Nanobody replacements against a PaaI family thioesterase from Erysipelothrix

An aspartate flanked by two valines on a β-strand marked the binding site on this target, a PaaI family thioesterase from Erysipelothrix. Around it lay neighbouring strands, several loops, the end of a helix and the N-terminal tail. Every structure and binding outcome described here came from computation, and none from experiment.

Target sequence: METNNSFMQHNGIEIVDVYEDYASTRVNFSNELTNYYGFFHGGVYFTLADSAAGLASRSNGANYVTLNANINFMKAVKSGYIYSKARVMSRTTKICVVNVDIFDDHDQLVNSGTYTMYRIK

Starting nanobody (VHH) sequence: QVQLVETGGGLVQPGGSLRLSCTASGYLLIYHESNWVRQAPGKGLEWLSGISQGNGNTYYVDSVKGRFTISRDNAKNTLYLQMNSLQPDDTAVYFCARARLDIKTGGREYYWGQGTQVTVSS

Modelled complex:
């Protein structure tokens, strides 16, 4: 039985996998997550990917916050689910660069971005 | 490659205690729900206890509540089951199990190790 991770749980975002320099998250489509046009809100893509980038970056035991993200919204999704794959591309003392791709329920790439994670204390 | 290795089983007298360990490799326990299950001779799998991802809330089936304690050491990536007041009907192979979200179905898929034998006998 899972505990309440407040922001992820509130939005129905669930962890698929976390291991060294990798994480994956998933969310079902719901009407509570839509934009004006009835598609997944752009903020859902960001939250899905940012959570995976955070998990991937922290997989080494250090703590990170998001410094910057560059995001491409390639295809709108209005049903099914979407899932992320986050991979650490580079680590320095203070910076962890994570690439995150998001796929729809037919495994088609719908979003991609680069998340720059900043190490805190 | 995901791997779970259970240890700490053995033969113990009724009323005795054992501590089981499960070392995980290939993933981090803190990000996943973890469980202890057992299989008695000739029986199906019985869920005993779970510990949630993150904050580590613990859950128990009524028959072991107060006798068994689940815990997790995140630094060692190891799950424990402290078993006290053991009785003959606790005799079983004990497994630690990971729940993983299946991307396609949205349901839970369980993975477990080889198990460790616990025998409670005079």
């Amino acid at each position: 039985m899972e505990t309440n991770n407040s922001f992820m749980q509130h939005n129905g975002i669930e962890i698929v996998d976390v291991y060294e320099d990798y994480a994956s998250t998933r969310v079902n489509f719901s009407n509570e997550l839509t934009n004006y046009y009835g598609f997944f809100h752009g903020g859902v893509y960001f939250t899905l990917a940012d959570s995976a980038a955070g998990l991937a970056s922290r997989s080494n035991g250090a703590n990170y916050v998001t410094l910057n993200a560059n995001i491409n919204f390639m295809k709108a999704v209005k049903s099914g689910y979407i899932y992320s794959k986050a991979r650490v591309m580079s680590r320095t003392t203070k910076i962890c660069v994570v690439n995150v791709d998001i796929f729809d329920d037919h495994d088609q790439l719908v979003n991609s971005g680069t998340y720059t994670m900043y190490r805190i204390k | 490659q995901v791997q779970l290795v259970e240890t700490g089983g053995g033969l113990v007298q009724p009323g005795g205690s054992l501590r089981l360990s499960c070392t995980a490799s290939g993933y981090l326990l803190i990000y996943h729900e973890s469980n202890w299950v057992r299989q008695a001779p000739g029986k199906g799998l019985e869920w005993l206890s779970g510990i949630s991802q993150g904050n580590g809330n613990t859950y128990y089936v009524d028959s072991v509540k107060g006798r068994f304690t689940i815990s997790r050491d995140n630094a060692k990536n190891t799950l424990y089951l402290q078993m006290n007041s053991l009785q003959p009907d606790d005799t079983a192979v004990y497994f630690c199990a990971r729940a993983r979200l299946d991307i396609k179905t949205g349901g839970r898929e369980y993975y477990w190790g080889q198990g460790t034998q616990v025998t409670v006998s005079s």

Residues were numbered sequentially along each chain, without an antibody numbering scheme. In the starting model the aspartate, target Asp17, formed salt bridges with Arg98 and Arg100 of the binder's CDR3. Further along that loop, Leu101 and Ile103 lay against target Val16 and its neighbours, and Lys104 paired with target Asp107. CDR1 contributed Leu28, Tyr31 and His32, while Tyr59 of CDR2 touched target Met1. Each mutant carried replacements in the binder and was compared with the baseline, the best design up to that point.

R100Y, in CDR3, was predicted to bind better than the starting design. The arginine's salt bridge to target Asp17 gave way to a tyrosine resting against the same residue, and the pose shifted. Binder Gly26 and Leu101 gained main-chain hydrogen bonds to target Glu20 and Val16, respectively, although binder Leu28 and Tyr31 lost some packing. The new backbone pairing may have outweighed the lost charge pair. This mutant became the baseline.

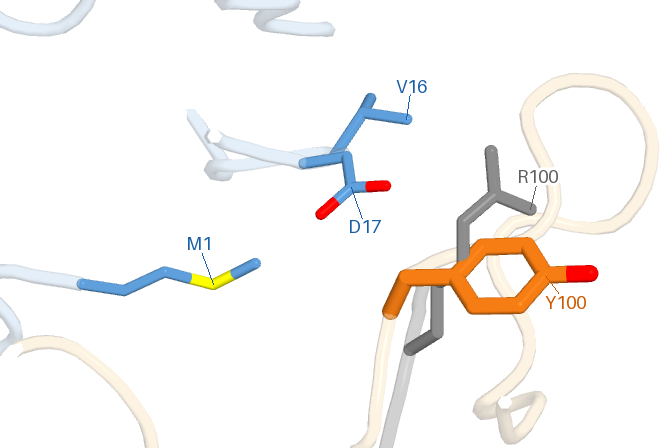
R100Y near target Met1, Val16 and Asp17, with the old side chain in gray, the new one in orange and target residues in blue. The close-ups each come from a single predicted structure, whose polar contacts are dashed; only those that persist from model to model count as bonds in the text.

K104N ranked far worse. The CDR3 lysine had formed a salt bridge with target Asp107, and with asparagine there the nanobody could not be placed reliably. A short, neutral amide probably could not stand in for a long, positively charged side chain. Lys104 stayed.

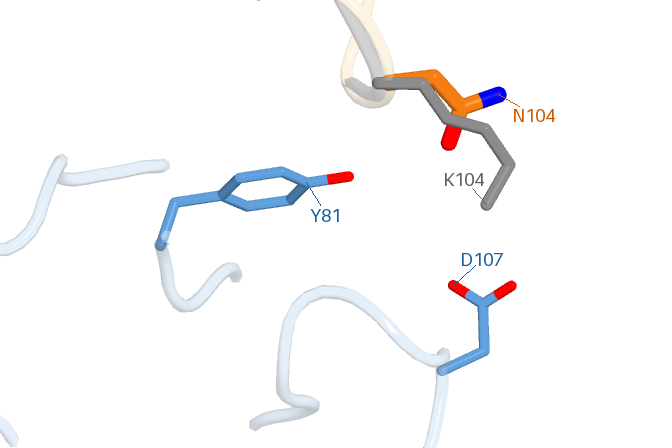
K104N beside target Tyr81 and Asp107.

With Y31H in CDR1, the nanobody was expected to be a stronger binder. In the baseline the tyrosine had lain against target Gly61, in a loop, whereas histidine met target Ser59 at the end of the adjoining helix. The smaller, polar ring may have fitted that corner more comfortably. The replacement was carried forward alongside R100Y.

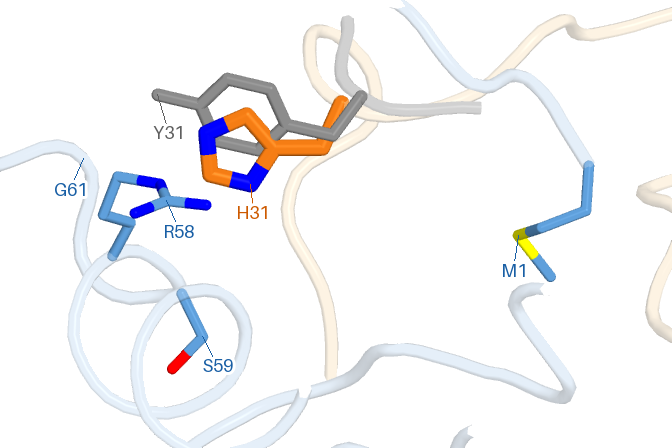
Y31H among target Met1, Arg58, Ser59 and Gly61.

The CDR3 pair R98L/L101P was predicted to destabilize the complex severely and was dropped. Binder Arg98 had paired with target Asp17 and hydrogen-bonded to the backbone of target Val18. Binder Leu101 had covered target Glu14, Ile15 and Val16, making a main-chain hydrogen bond with the last. The mutant had no dependable pose. Leucine lacks arginine's charge and proline lacks a backbone NH, so either replacement could have been responsible.

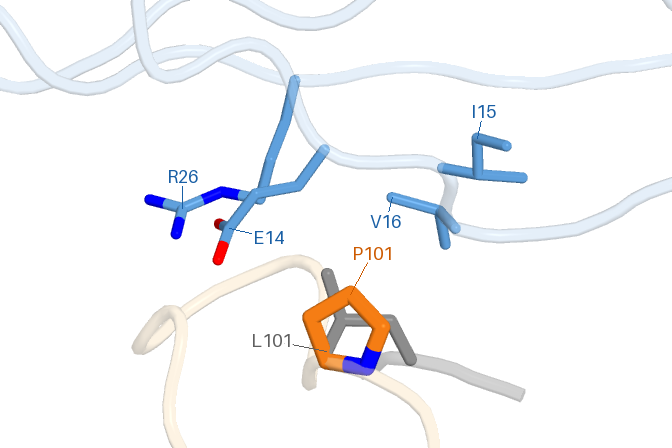
L101P with target Glu14, Ile15, Val16 and Arg26.

K104L was expected to hurt binding greatly. It removed the charge that had paired with target Asp107, and the model settled on no convincing arrangement. Since a hydrophobic side chain fared as poorly as a neutral polar one, the salt bridge seemed the likeliest reason to keep lysine.

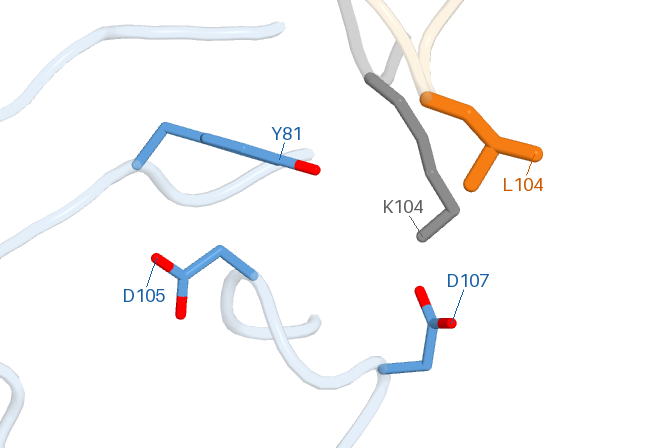
K104L near target Tyr81, Asp105 and Asp107.

L28I/L101F ranked far below the baseline. Binder Leu28 had touched target Asn60, and binder Leu101 had run along the target strand from Glu14 to Val16. The mutant's placement was too uncertain for new contacts to be read. A rigid phenyl ring might have crowded the strand, but its effect could not be separated from that of the altered branching at position 28. Both leucines were retained.

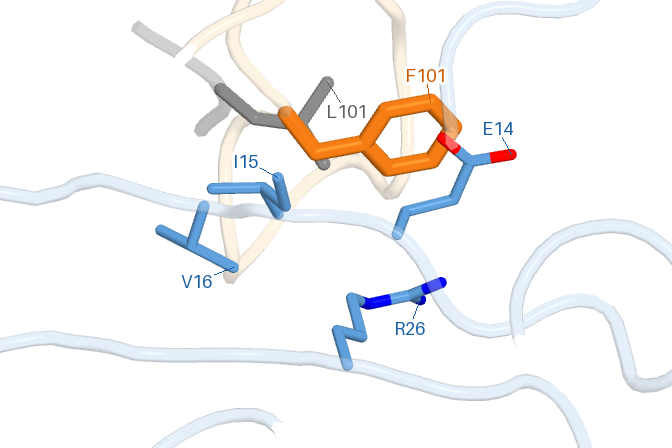
L101F with target Glu14, Ile15, Val16 and Arg26.

A99V left predicted binding essentially unchanged. Neither side chain at this CDR3 position made lasting contact with the target. Elsewhere, binder Leu28 and His31 picked up some packing, while binder Tyr111 lost its hydrogen bond to target Asp17. These shifts may have cancelled out, and the baseline kept alanine.

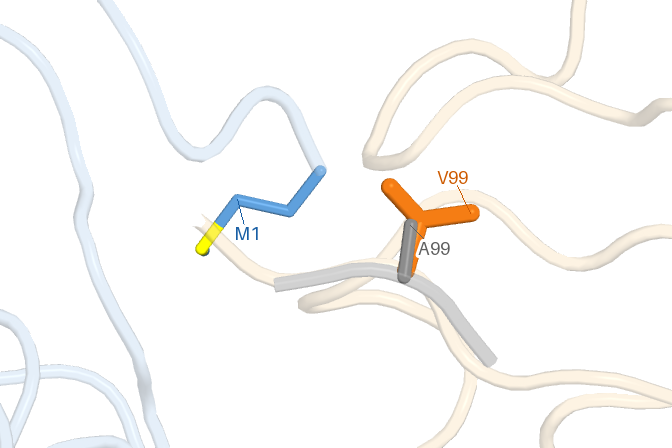
A99V shown with target Met1.

Q53R/I103N was predicted to bind much worse and was discarded. In CDR2, glutamine had only grazed target Glu2, and arginine merely brushed the tail from Met1 to Asn4. In CDR3, asparagine kept the backbone hydrogen bond to target Arg26 but lost the isoleucine's packing against target Val16 and Tyr83. Loss of that hydrophobic contact was a plausible cause, though the two replacements were not tested separately.

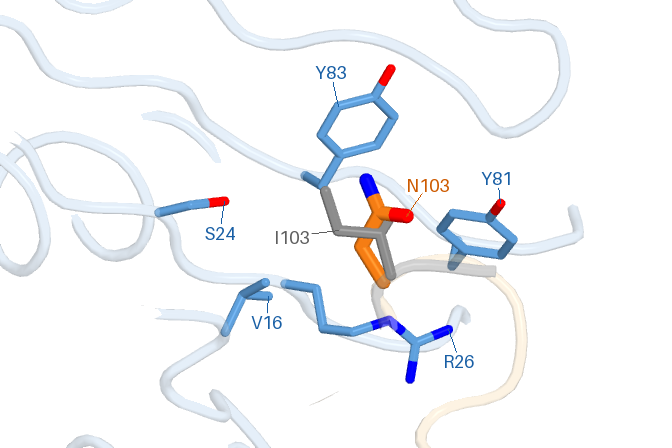
I103N among target Val16, Ser24, Arg26, Tyr81 and Tyr83.

L101I was expected to give a weaker binder. Isoleucine preserved the main-chain hydrogen bond and the packing with target Val16, but no longer reached target Glu14 or Ile15. The two side chains have the same size and similar hydrophobicity, so shape probably mattered: branching closer to the backbone covered less of the strand. Leucine remained.

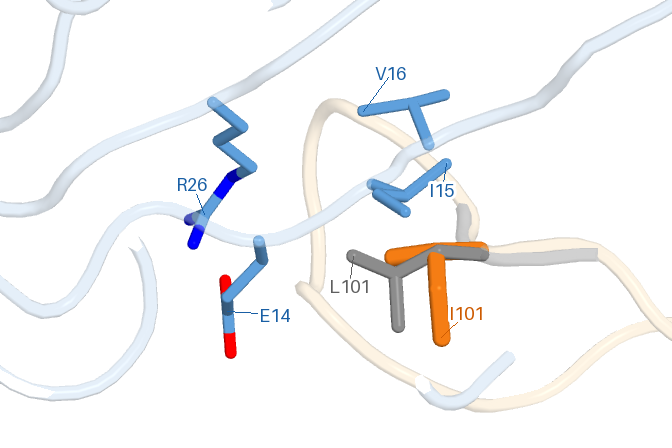
L101I with target Glu14, Ile15, Val16 and Arg26.

Together, the CDR1 replacements G26K/L29M were predicted to stabilize the complex. Lysine made the same main-chain hydrogen bond to target Glu20 as glycine had, and position 29 had no persistent target contact before or after. The contacts therefore did not explain the gain. A positive charge near Glu20 or a less flexible loop might have helped, but neither replacement could be credited alone. Both joined the baseline.

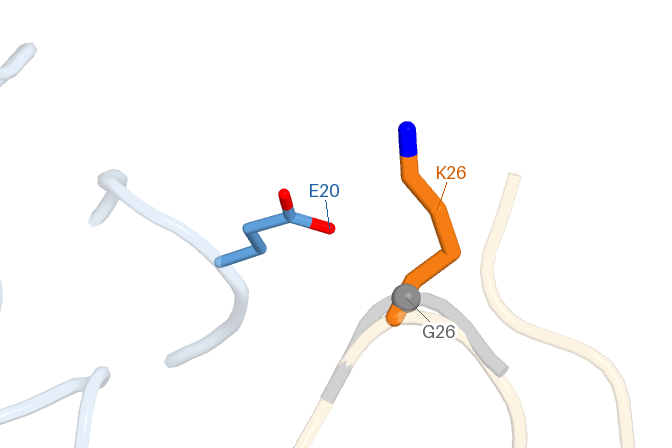
G26K beside target Glu20.

I103V ranked about level with the new baseline. Valine kept the packing against target Val16 and Tyr83 and the backbone hydrogen bond to target Arg26, and it also leaned on that arginine. This patch apparently accepted a slightly smaller branched hydrophobic residue. With no clear gain, isoleucine stayed.

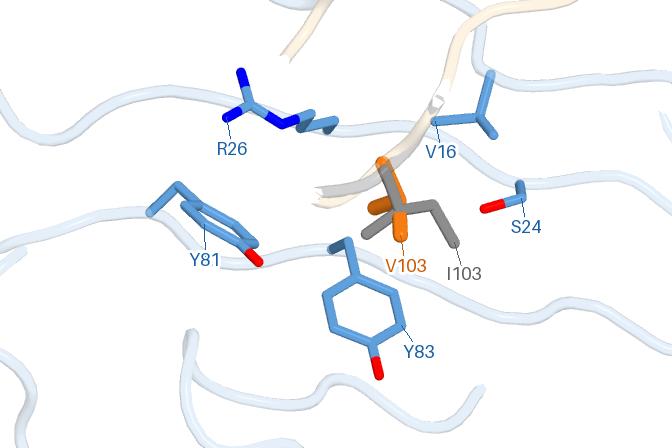
I103V among target Val16, Ser24, Arg26, Tyr81 and Tyr83.

H31Y/Y100R, which restored two starting residues, was predicted to bind worse. Binder Arg100 regained its salt bridge with target Asp17, and position 31 moved from target Met1 and Ser59 to Thr3, Val18 and Leu55. CDR1 also rearranged, with Lys26 losing its main-chain bond to target Glu20 and Leu28 gaining one to target Val18. The outcome agreed with the earlier single replacements and suggested that an extra salt bridge need not improve an interface. The baseline was unchanged.

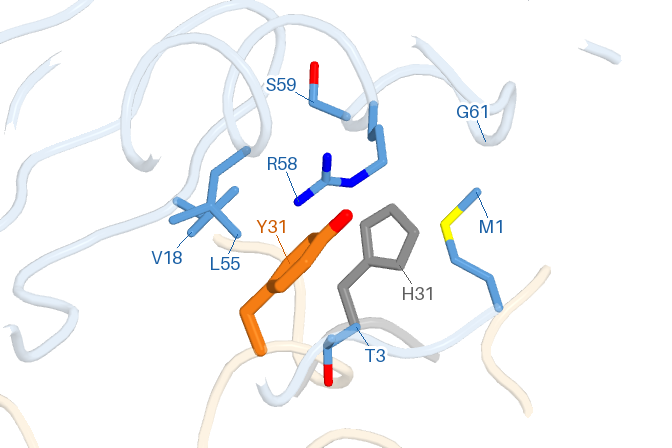
H31Y with target residues including Met1, Thr3, Val18, Leu55 and Ser59.

For L28T/I103W, the prediction was a greatly destabilized complex. Binder Leu28 had rested on target Asn60, and binder Ile103 on target Val16 and Tyr83, but the mutant yielded no trustworthy pose. A shorter, polar residue in CDR1, a much bulkier one in CDR3, or both could have upset the fit. Neither was kept.

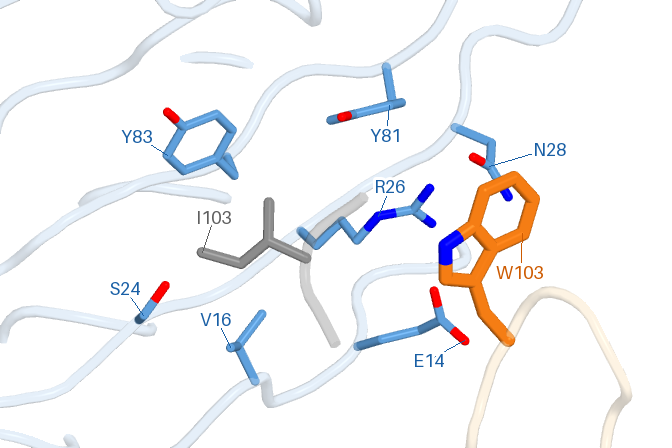
I103W laid onto the earlier design's pose, with target residues including Val16, Arg26, Tyr81 and Tyr83.

I103W on its own ranked worse and was not adopted. Tryptophan retained the contacts with target Val16, Tyr83 and Arg26 and added target Tyr81, so no lost contact explained the decline. The large indole may have fitted less well than a compact aliphatic group. The milder penalty than with L28T/I103W hinted that L28T had added to the damage there.

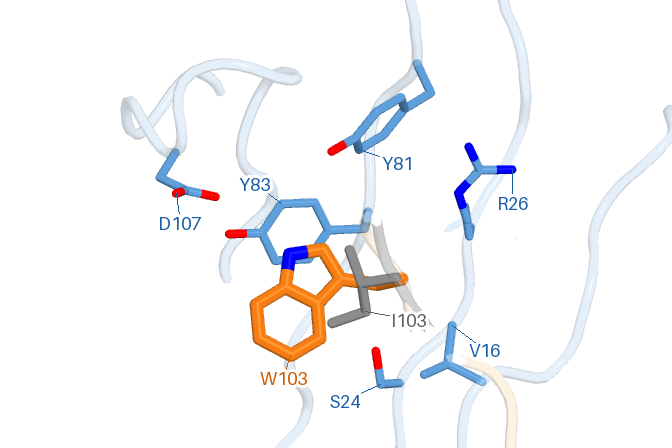
I103W among target Val16, Ser24, Arg26, Tyr81, Tyr83 and Asp107.

Y100I was expected to hurt binding. Isoleucine still lay against target Asp17, but binder Arg98 lost its hydrogen bond to the target Val18 backbone, and binder Leu28 and His31 left target Asn60 and Ser59. New packing elsewhere, including binder Leu101 against target Arg26, evidently did not compensate. Tyrosine, which was kept, may have helped position the surrounding residues.

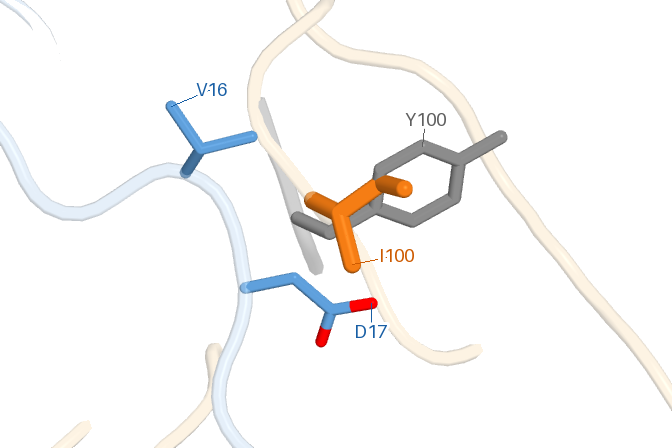
Y100I beside target Val16 and Asp17.

The Y100K mutant was expected to be a weaker binder and was set aside. Despite its charge, lysine only packed against target Asp17, as tyrosine had, without forming a salt bridge. Binder Arg98 again lost its bond to target Val18, and binder Leu101 exchanged contact with target Ile15 for Arg26. With arginine, isoleucine and lysine all ranking below tyrosine, a flat aromatic side chain seemed to suit this spot.

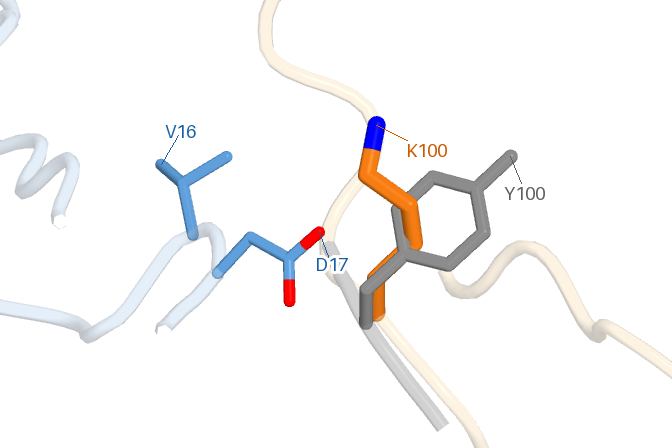
Y100K beside target Val16 and Asp17.

Q53L made no appreciable difference to predicted binding. The CDR2 glutamine had touched and hydrogen-bonded to target Thr3, whereas leucine lay against target Met1 and Glu2. The target's tail was perhaps flexible enough to accommodate either, and glutamine was retained.

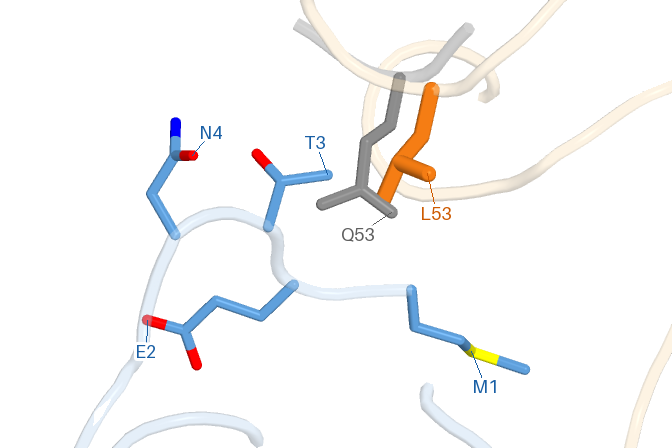
Q53L along target Met1, Glu2, Thr3 and Asn4.

The best design overall was G26K/L29M/Y31H/R100Y. It ranked far better than the starting nanobody, and its interface was predicted with moderate confidence.

Final nanobody sequence: QVQLVETGGGLVQPGGSLRLSCTASKYLMIHHESNWVRQAPGKGLEWLSGISQGNGNTYYVDSVKGRFTISRDNAKNTLYLQMNSLQPDDTAVYFCARAYLDIKTGGREYYWGQGTQVTVSS

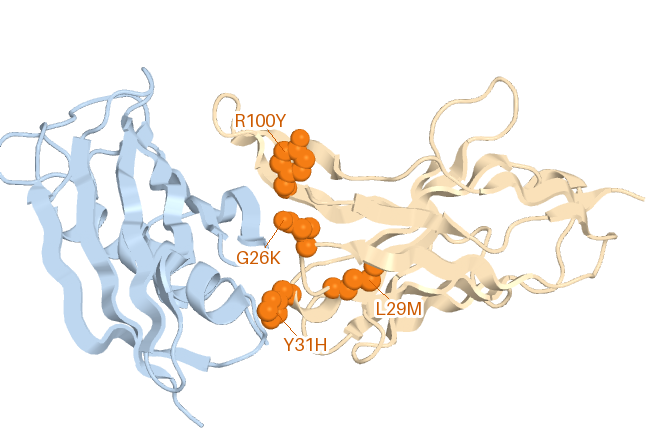
The whole final complex, with the target in pale blue, the binder in pale orange and the side chains that differ from the start as orange spheres.

Taken together, the predictions favored a binder whose CDR3 followed the target strand around Asp17. Binder Arg98 supplied the salt bridge to that aspartate, Tyr111 a hydrogen bond, and Tyr100 a ring to lie against it. Position 101 was best served by leucine, which spanned target Glu14 to Val16 and paired with the strand's backbone. Position 103 called for a compact hydrophobic residue, isoleucine or valine, against target Val16 and Tyr83, and position 104 for a positive side chain, here lysine, facing target Asp107. In CDR1, the models preferred histidine to tyrosine at 31 and favored Lys26 with Met29 as a pair. Leucine at binder position 53 and valine at 99 were tolerated without benefit.

The predictions argued against removing the charge at binder position 104, placing arginine, lysine or isoleucine at 100, moving the branch point at 101, or enlarging 103 to tryptophan. Leucine at 98, proline or phenylalanine at 101, asparagine at 103, arginine at 53 and replacements of Leu28 were also suspect, although each appeared only within a poorly ranked pair.